# Nanobody variants against a Variovorax DUF3606 domain-containing protein

Target sequence: MTTPATSPARLFIPPIADSATERSIDVTDPRDIDYWTEALGVTETELRLAVAAVGSSVQDVRDHLGC

Starting binder, numbered sequentially: QVQLVESGGGLVQTGGSLRLSCAASGRTSSIAAMGWFRQAPGKEREFVSSINWSSDRTFYANSVKGRFTISRDNAKNTVYLQMNSLKAEDTAVYYCAALVLVRYGGGYDGAEAYWGQGTQVTVSS

Predicted starting complex, target first:
């Protein structure tokens, strides 16, 4: 994966590779949706459809979306 | 590339029903999931429902549970949204979305989201 484009909105954020990747996304909780969209750097649409495609595991969603 | 075309919107009275359709065309063999989102005037787009493209797994926003049903017809590459017991609050442009797998020759996977143009649903009393 090439270095992301430089911009004010793109801080160097470490990959989610700690205990958070063992978590599940609670799609019924708007705060969890907001948290994971920000944490994974994806849109809510991508997150919602990824959960539909592979389930609520954060690791599976990351792998599916390529983030 | 995938193109999505919604249909079935219209004007309906409170308590009525509508069925939305979204037909996918193009490289549809890699669709992993489809769903519906909506945007009311002056509001942000919000999630309505989604469905796994290979199974019966479905998800619904709390505001539509028990009233809306998502379904799919893989032979027609079409997702449906049956909307019953409609309320004024359901008035919005409804958008279809699809998540499509992207495969690279080296085995790397990713996904891209595609959107339709939207169909207007207006619920009047």

All structures and binding outcomes here are predictions from modelled interfaces, not measurements.

## I to M at position 51, G to P at position 110

Q: Binder I51 grazes target A52, and binder G110 grazes target H64, L65 and G66. Are these changes likely to strengthen binding?

A: No, predicted binding is far weaker than for the parent, the best design so far. No reliable pose emerges, and neither change can be singled out.

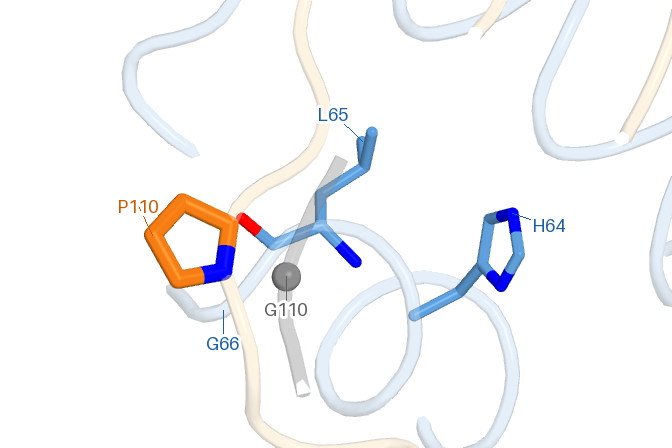
G to P at position 110, overlaid on the parent's pose, with the old residue gray, the new orange, and target H64, L65 and G66 blue. Dashes in these pictures mark polar contacts in a single prediction; only those that persist from model to model count as bonds in the text.

## F to I at position 59, Y to F at position 108

Q: Binder F59 rests against target V51 and A52, while binder Y108 hydrogen-bonds to target G66's backbone. Would I regret ordering this variant?

A: Probably; predicted binding worsens. I59 keeps both contacts, but F108 has no stable partner. Losing the tyrosine hydroxyl may contribute.

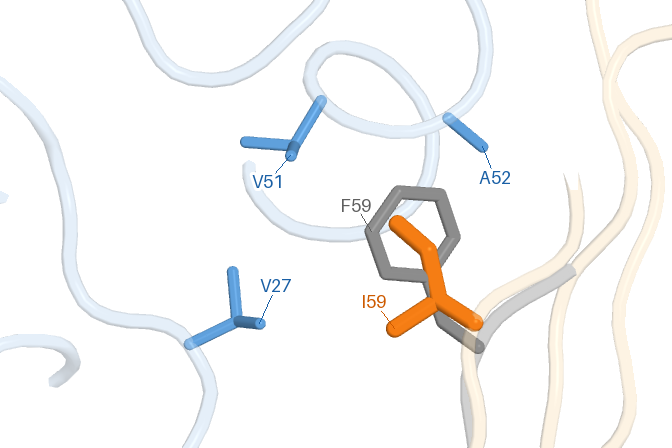
F to I at position 59, with target V27, V51 and A52.

## S to H at position 50, F to Y at position 59

Q: Binder S50 brushes target R48, L49 and A52, and binder F59 meets target V51 and A52. What would these changes do to binding?

A: It is predicted to weaken greatly. No convincing pose forms, perhaps because the added bulk crowds the interface.

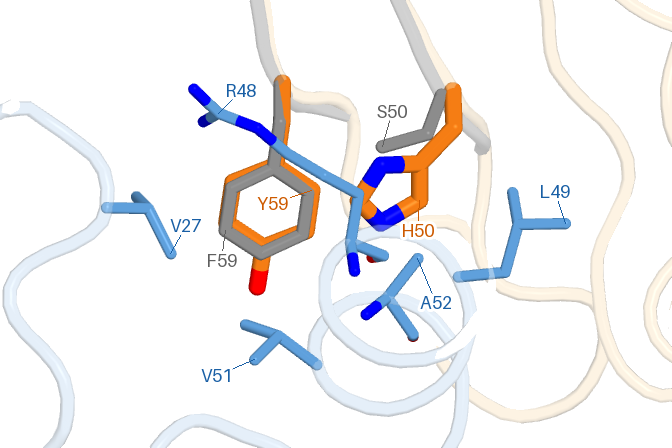
S to H at position 50 and F to Y at position 59, overlaid near target R48, L49, V51 and A52.

## A to P at position 33

Q: Binder A33 nestles against target L49, A52 and A53. Is proline likely to strengthen binding?

A: No, it is predicted to weaken this parent's binding. The pose is uncertain, leaving no contacts to explain why.

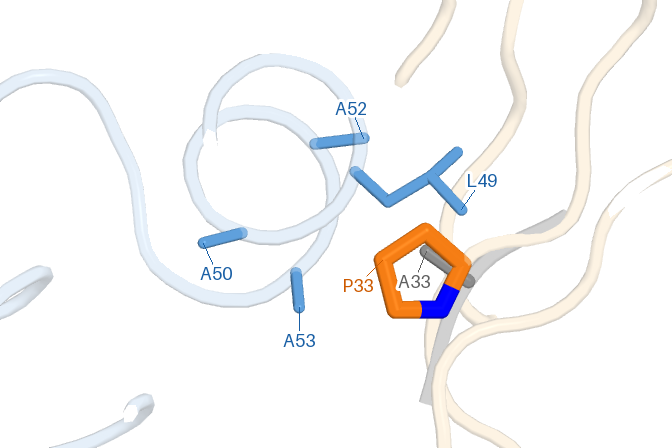
A to P at position 33, overlaid near target L49, A52 and A53.

## A to Y at position 32, A to H at position 113

Q: Binder A32 skims target A53 and H64, and binder A113 skims target T45 and E46. Would I regret ordering these changes?

A: Probably; predicted binding falls sharply, with no dependable pose. Either ring may be too large to fit.

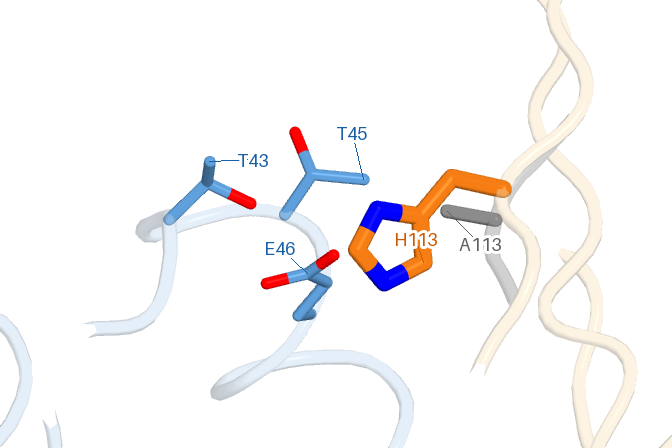
A to H at position 113, overlaid near target T43, T45 and E46.

## V to Y at position 102, A to P at position 111

Q: Binder V102 has no lasting target contact, while binder A111 brushes target H64 and L65. Suppose both change: what happens to binding?

A: It is expected to weaken. The pose shifts, neither new residue holds the target, and binder L99 loses target L65. Either change could be responsible.

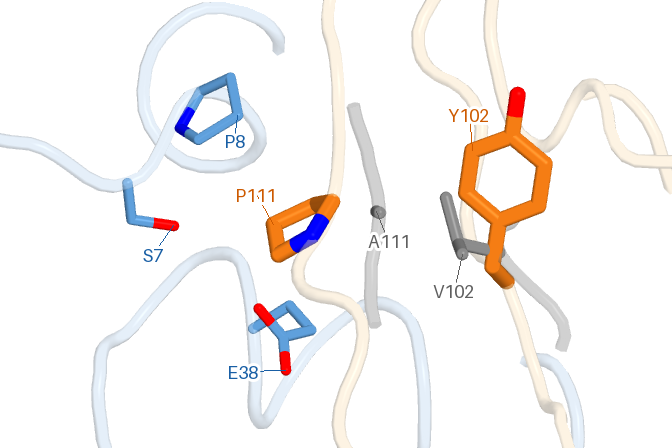
V to Y at position 102 and A to P at position 111, with target S7, P8 and E38.

## T to I at position 58

Q: Binder T58 makes no consistent contact with the target. Is isoleucine likely to strengthen binding?

A: Yes, predicted binding improves, and this variant becomes the parent. I58 also lacks a stable partner, but neighbouring R57 now lies against target A52 and hydrogen-bonds to the backbones of A52 and A53. Isoleucine may help indirectly by repositioning CDR2.

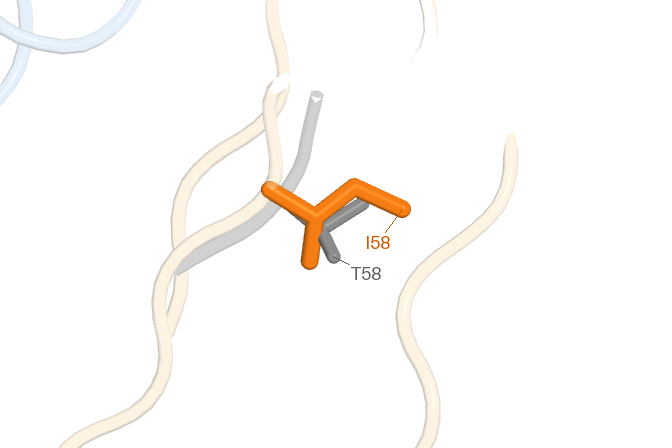
T to I at position 58, with no target residue close enough to draw.

## A to Y at position 111

Q: Binder A111 lightly touches target H64 and L65. Is tyrosine something I'd regret ordering?

A: Probably; modelled binding gets worse, although Y111 settles against target H64. A large ring may suit this spot poorly.

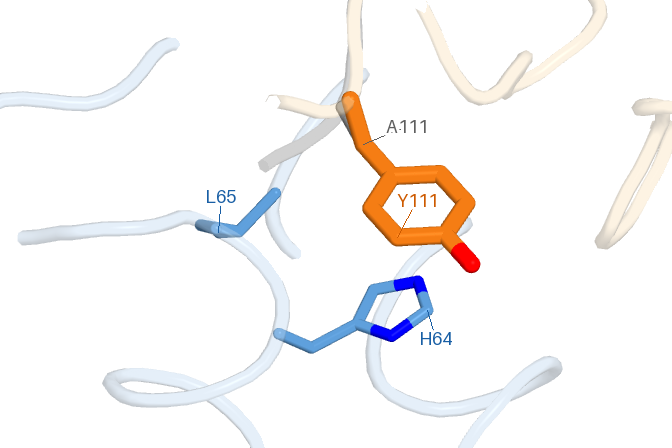
A to Y at position 111, with target H64 and L65.

## A to P at position 111, A to V at position 113

Q: Binder A111 grazes target H64 and L65, and binder A113 grazes target T45 and E46. How would binding respond to these changes?

A: It is predicted to improve, and both carry forward. P111 presses against target L65, and V113 against target T45, E46 and L49. Compact nonpolar side chains may fill gaps beside the helices, though their separate contributions are unknown.

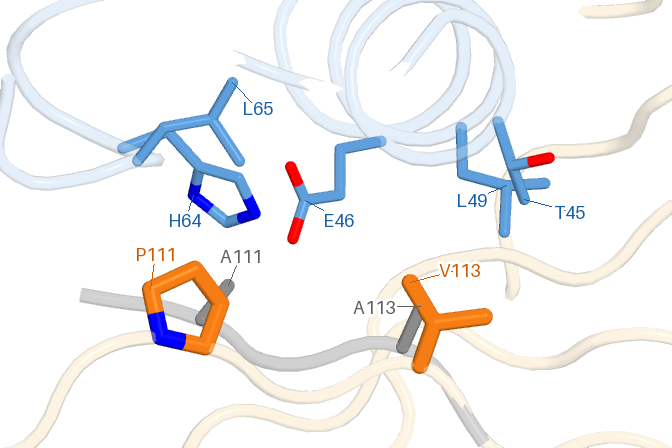
A to P at position 111 and A to V at position 113, with target T45, E46, L49, H64 and L65.

## G to M at position 35, P to Y at position 111

Q: Binder G35 just reaches target L49, and binder P111 rests on target L65. Is this pair likely to strengthen binding?

A: No, predicted binding is much weaker, with no trustworthy pose. Both replacements are larger, so crowding is plausible.

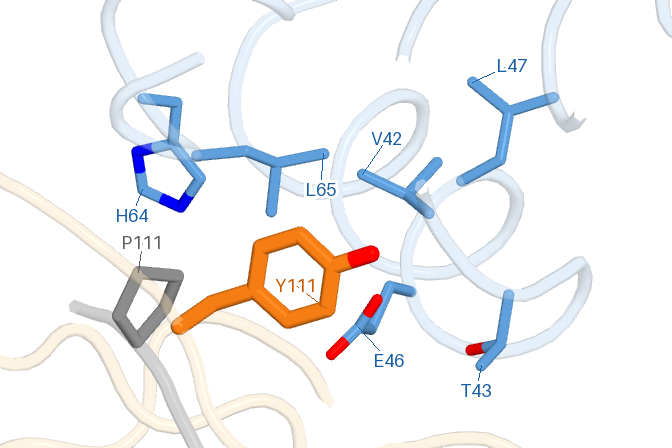
P to Y at position 111, overlaid near target E46, H64 and L65.

## A to L at position 33, F to Y at position 59

Q: Binder A33 contacts target L49, A52 and A53, while binder F59 contacts target V27, V51 and A52. Would I regret ordering this pair?

A: Probably; predicted binding drops steeply, and the pose is unresolved. Leucine's bulk or tyrosine's hydroxyl may disrupt this nonpolar patch.

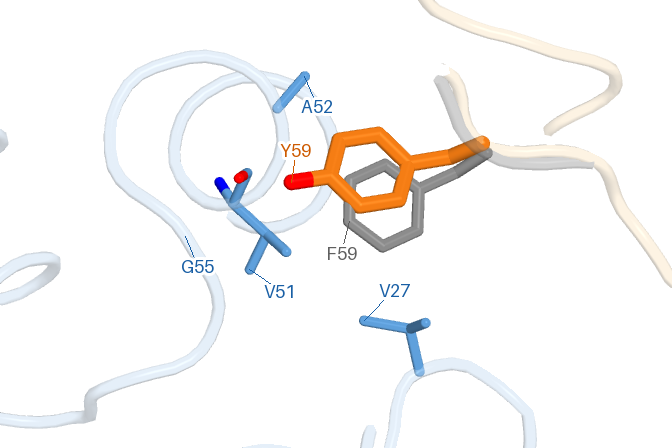
F to Y at position 59, overlaid near target V27, V51 and A52.

## A to P at position 33, L to R at position 101

Q: Binder A33 sits against target L49, A52 and A53, and binder L101 against target H64. Suppose both change: what happens to binding?

A: It is predicted to improve, and both changes join the parent. P33 retains target L49 and A53, while R101 contacts target H64 and hydrogen-bonds to its backbone. Binder N52 loses its hydrogen bonds to target A52 and A53, as does binder R57 to A52. Proline alone hurts the starting binder, so its effect may depend on the surrounding sequence.

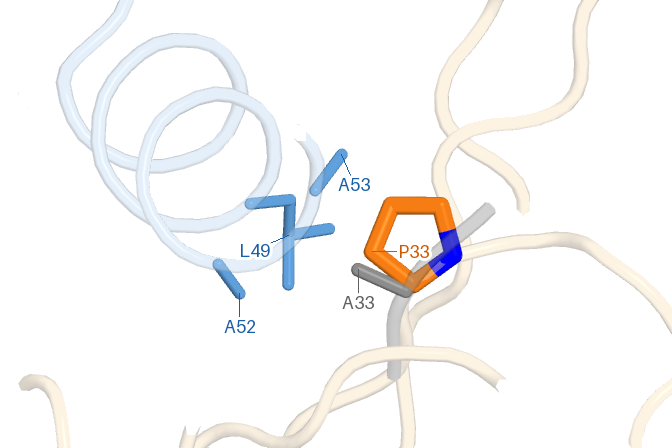
A to P at position 33, with target L49, A52 and A53.

## I to V at position 51, R to Y at position 57

Q: Binder I51 skims target A52. Binder R57 lies along target A52, V54 and G55 and hydrogen-bonds to A53's backbone. Are these changes likely to strengthen binding?

A: No, they are expected to weaken it. Binder V51 still skims target A52, Y57 covers target A52 through G55, and binder P33 gains A52. The hydrogen bond disappears, which may outweigh the added packing.

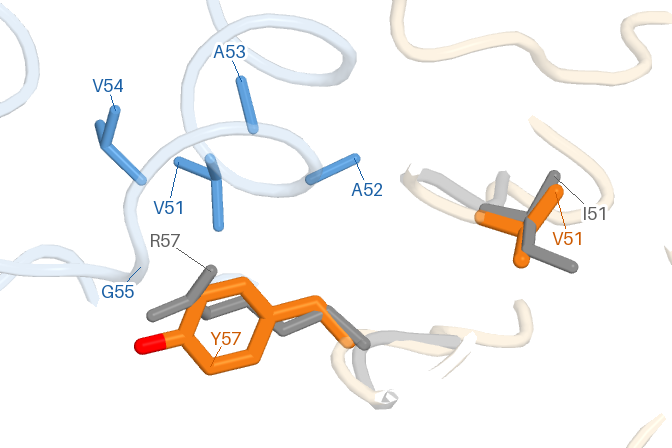
I to V at position 51 and R to Y at position 57, with target V51 through G55.

## A to V at position 97

Q: Binder A97 brushes target T45 and L49. Would I regret ordering valine?

A: Not really; predicted binding is about the same, and the parent stays. V97 fits against both residues, while binder L99 loses target L65, possibly an even trade.

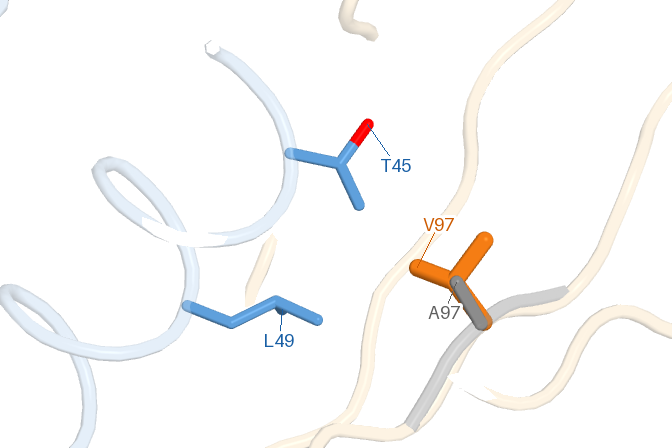
A to V at position 97, with target T45 and L49.

## S to G at position 55, V to A at position 113

Q: Binder S55 lacks a stable target partner, while binder V113 meets target T45 and E46. What would these changes do to binding?

A: Little change is predicted, and neither is kept. Binder G55 stays unengaged, and A113 only grazes target T45. Binder R57 regains its hydrogen bond to target A52, and binder L99 trades target L65 for E46, perhaps compensating.

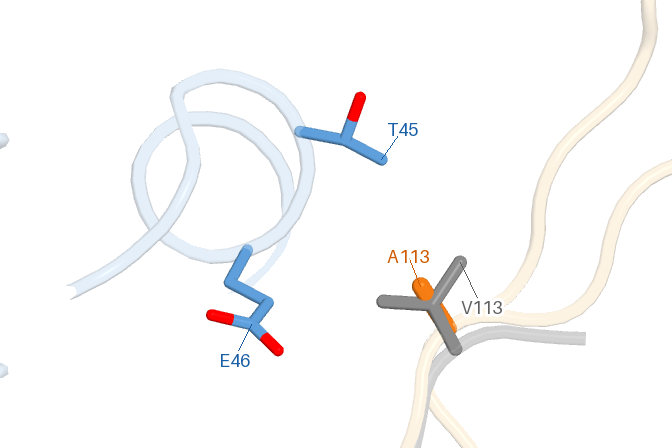
V to A at position 113, with target T45 and E46.

## R to I at position 57, P to Y at position 111

Q: Binder R57 meets target A52, V54 and G55 and hydrogen-bonds to A53's backbone, while binder P111 leans on target L65. Is this pair likely to strengthen binding?

A: No, predicted binding is far weaker. I57 keeps only target A52, and Y111 meets target H64 instead of L65. Binder P33 gains target A52, but binder L99 loses target L65. The lost hydrogen bond and the bulky ring may both contribute.

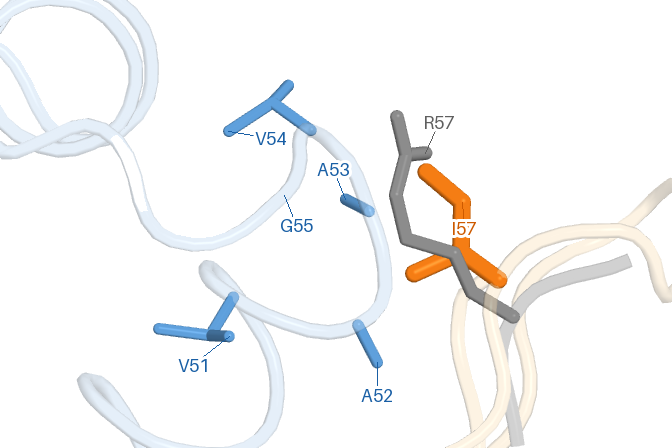
R to I at position 57, with target V51 through G55.

## R to L at position 101

Q: Binder R101 contacts target H64 and hydrogen-bonds to its backbone. Would I regret restoring leucine?

A: Not really; predicted binding is about the same, and R101 stays. L101 makes no lasting contact, suggesting that the hydrogen bond is dispensable and that binder P33 contributes to the earlier paired gain.

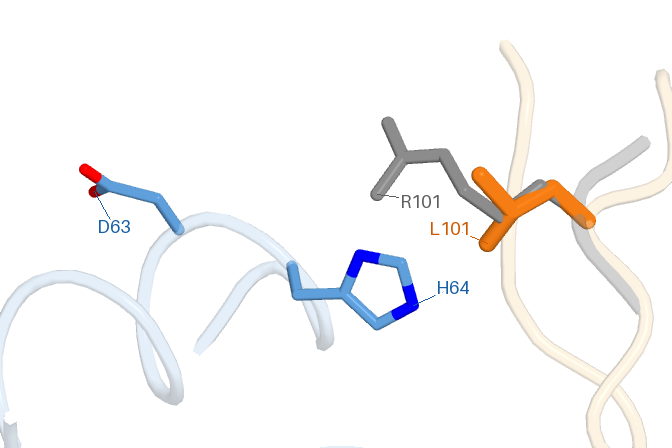
R to L at position 101, with target D63 and H64.

## P to I at position 111

Q: Binder P111 rests against target L65. Suppose isoleucine replaces it: what happens to binding?

A: Little change is expected, and the parent keeps proline. I111 only brushes target H64 and L65, while binder L99 gains target E46, possibly offsetting the looser fit.

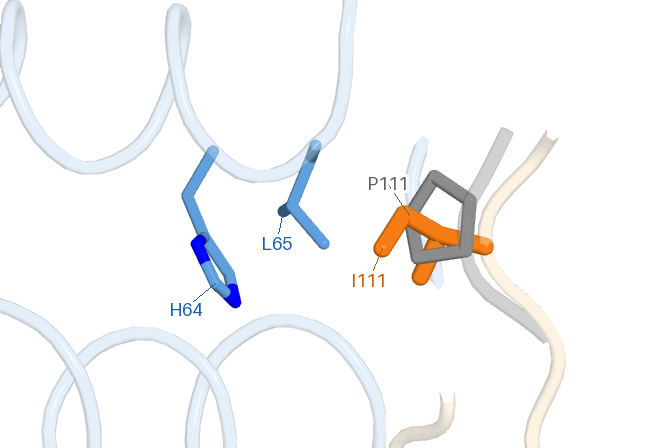
P to I at position 111, with target H64 and L65.

## What this target wants from a binder

Best design: QVQLVESGGGLVQTGGSLRLSCAASGRTSSIAPMGWFRQAPGKEREFVSSINWSSDRIFYANSVKGRFTISRDNAKNTVYLQMNSLKAEDTAVYYCAALVRVRYGGGYDGPEVYWGQGTQVTVSS

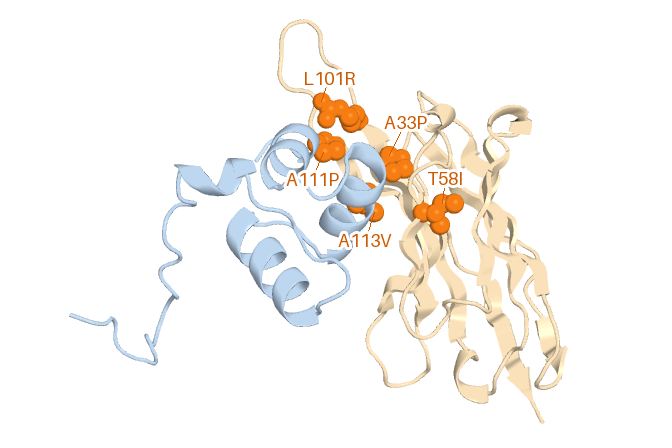
The final complex, with the target pale blue, the binder pale orange and side chains that differ from the start as orange spheres.

This design carries P33, I58, R101, P111 and V113. Its modelled interface is confident, and its predicted binding is far better than the starting binder's.

The predictions favor mostly nonpolar cover for the target helix around T45 to V54. Binder F37, V113 and W115 meet target T45, binder F47 meets target R48, binder P33 and L99 meet target L49, and binder F59 meets target V27, V51 and A52. They also favor arginine at position 57, hydrogen-bonded to target A53's backbone, with isoleucine beside it at 58. Position 111, near target L65, suits proline or isoleucine, while proline at 33 appears useful only in the later background. Alanine and valine fare similarly at 97 and 113, as do leucine and arginine at 101.

The predictions disfavor tyrosine at binder position 111. Replacing R57 or F59, or adding large side chains at 32, 33, 35, 50 or 113, also looks risky, though that evidence comes only from paired changes.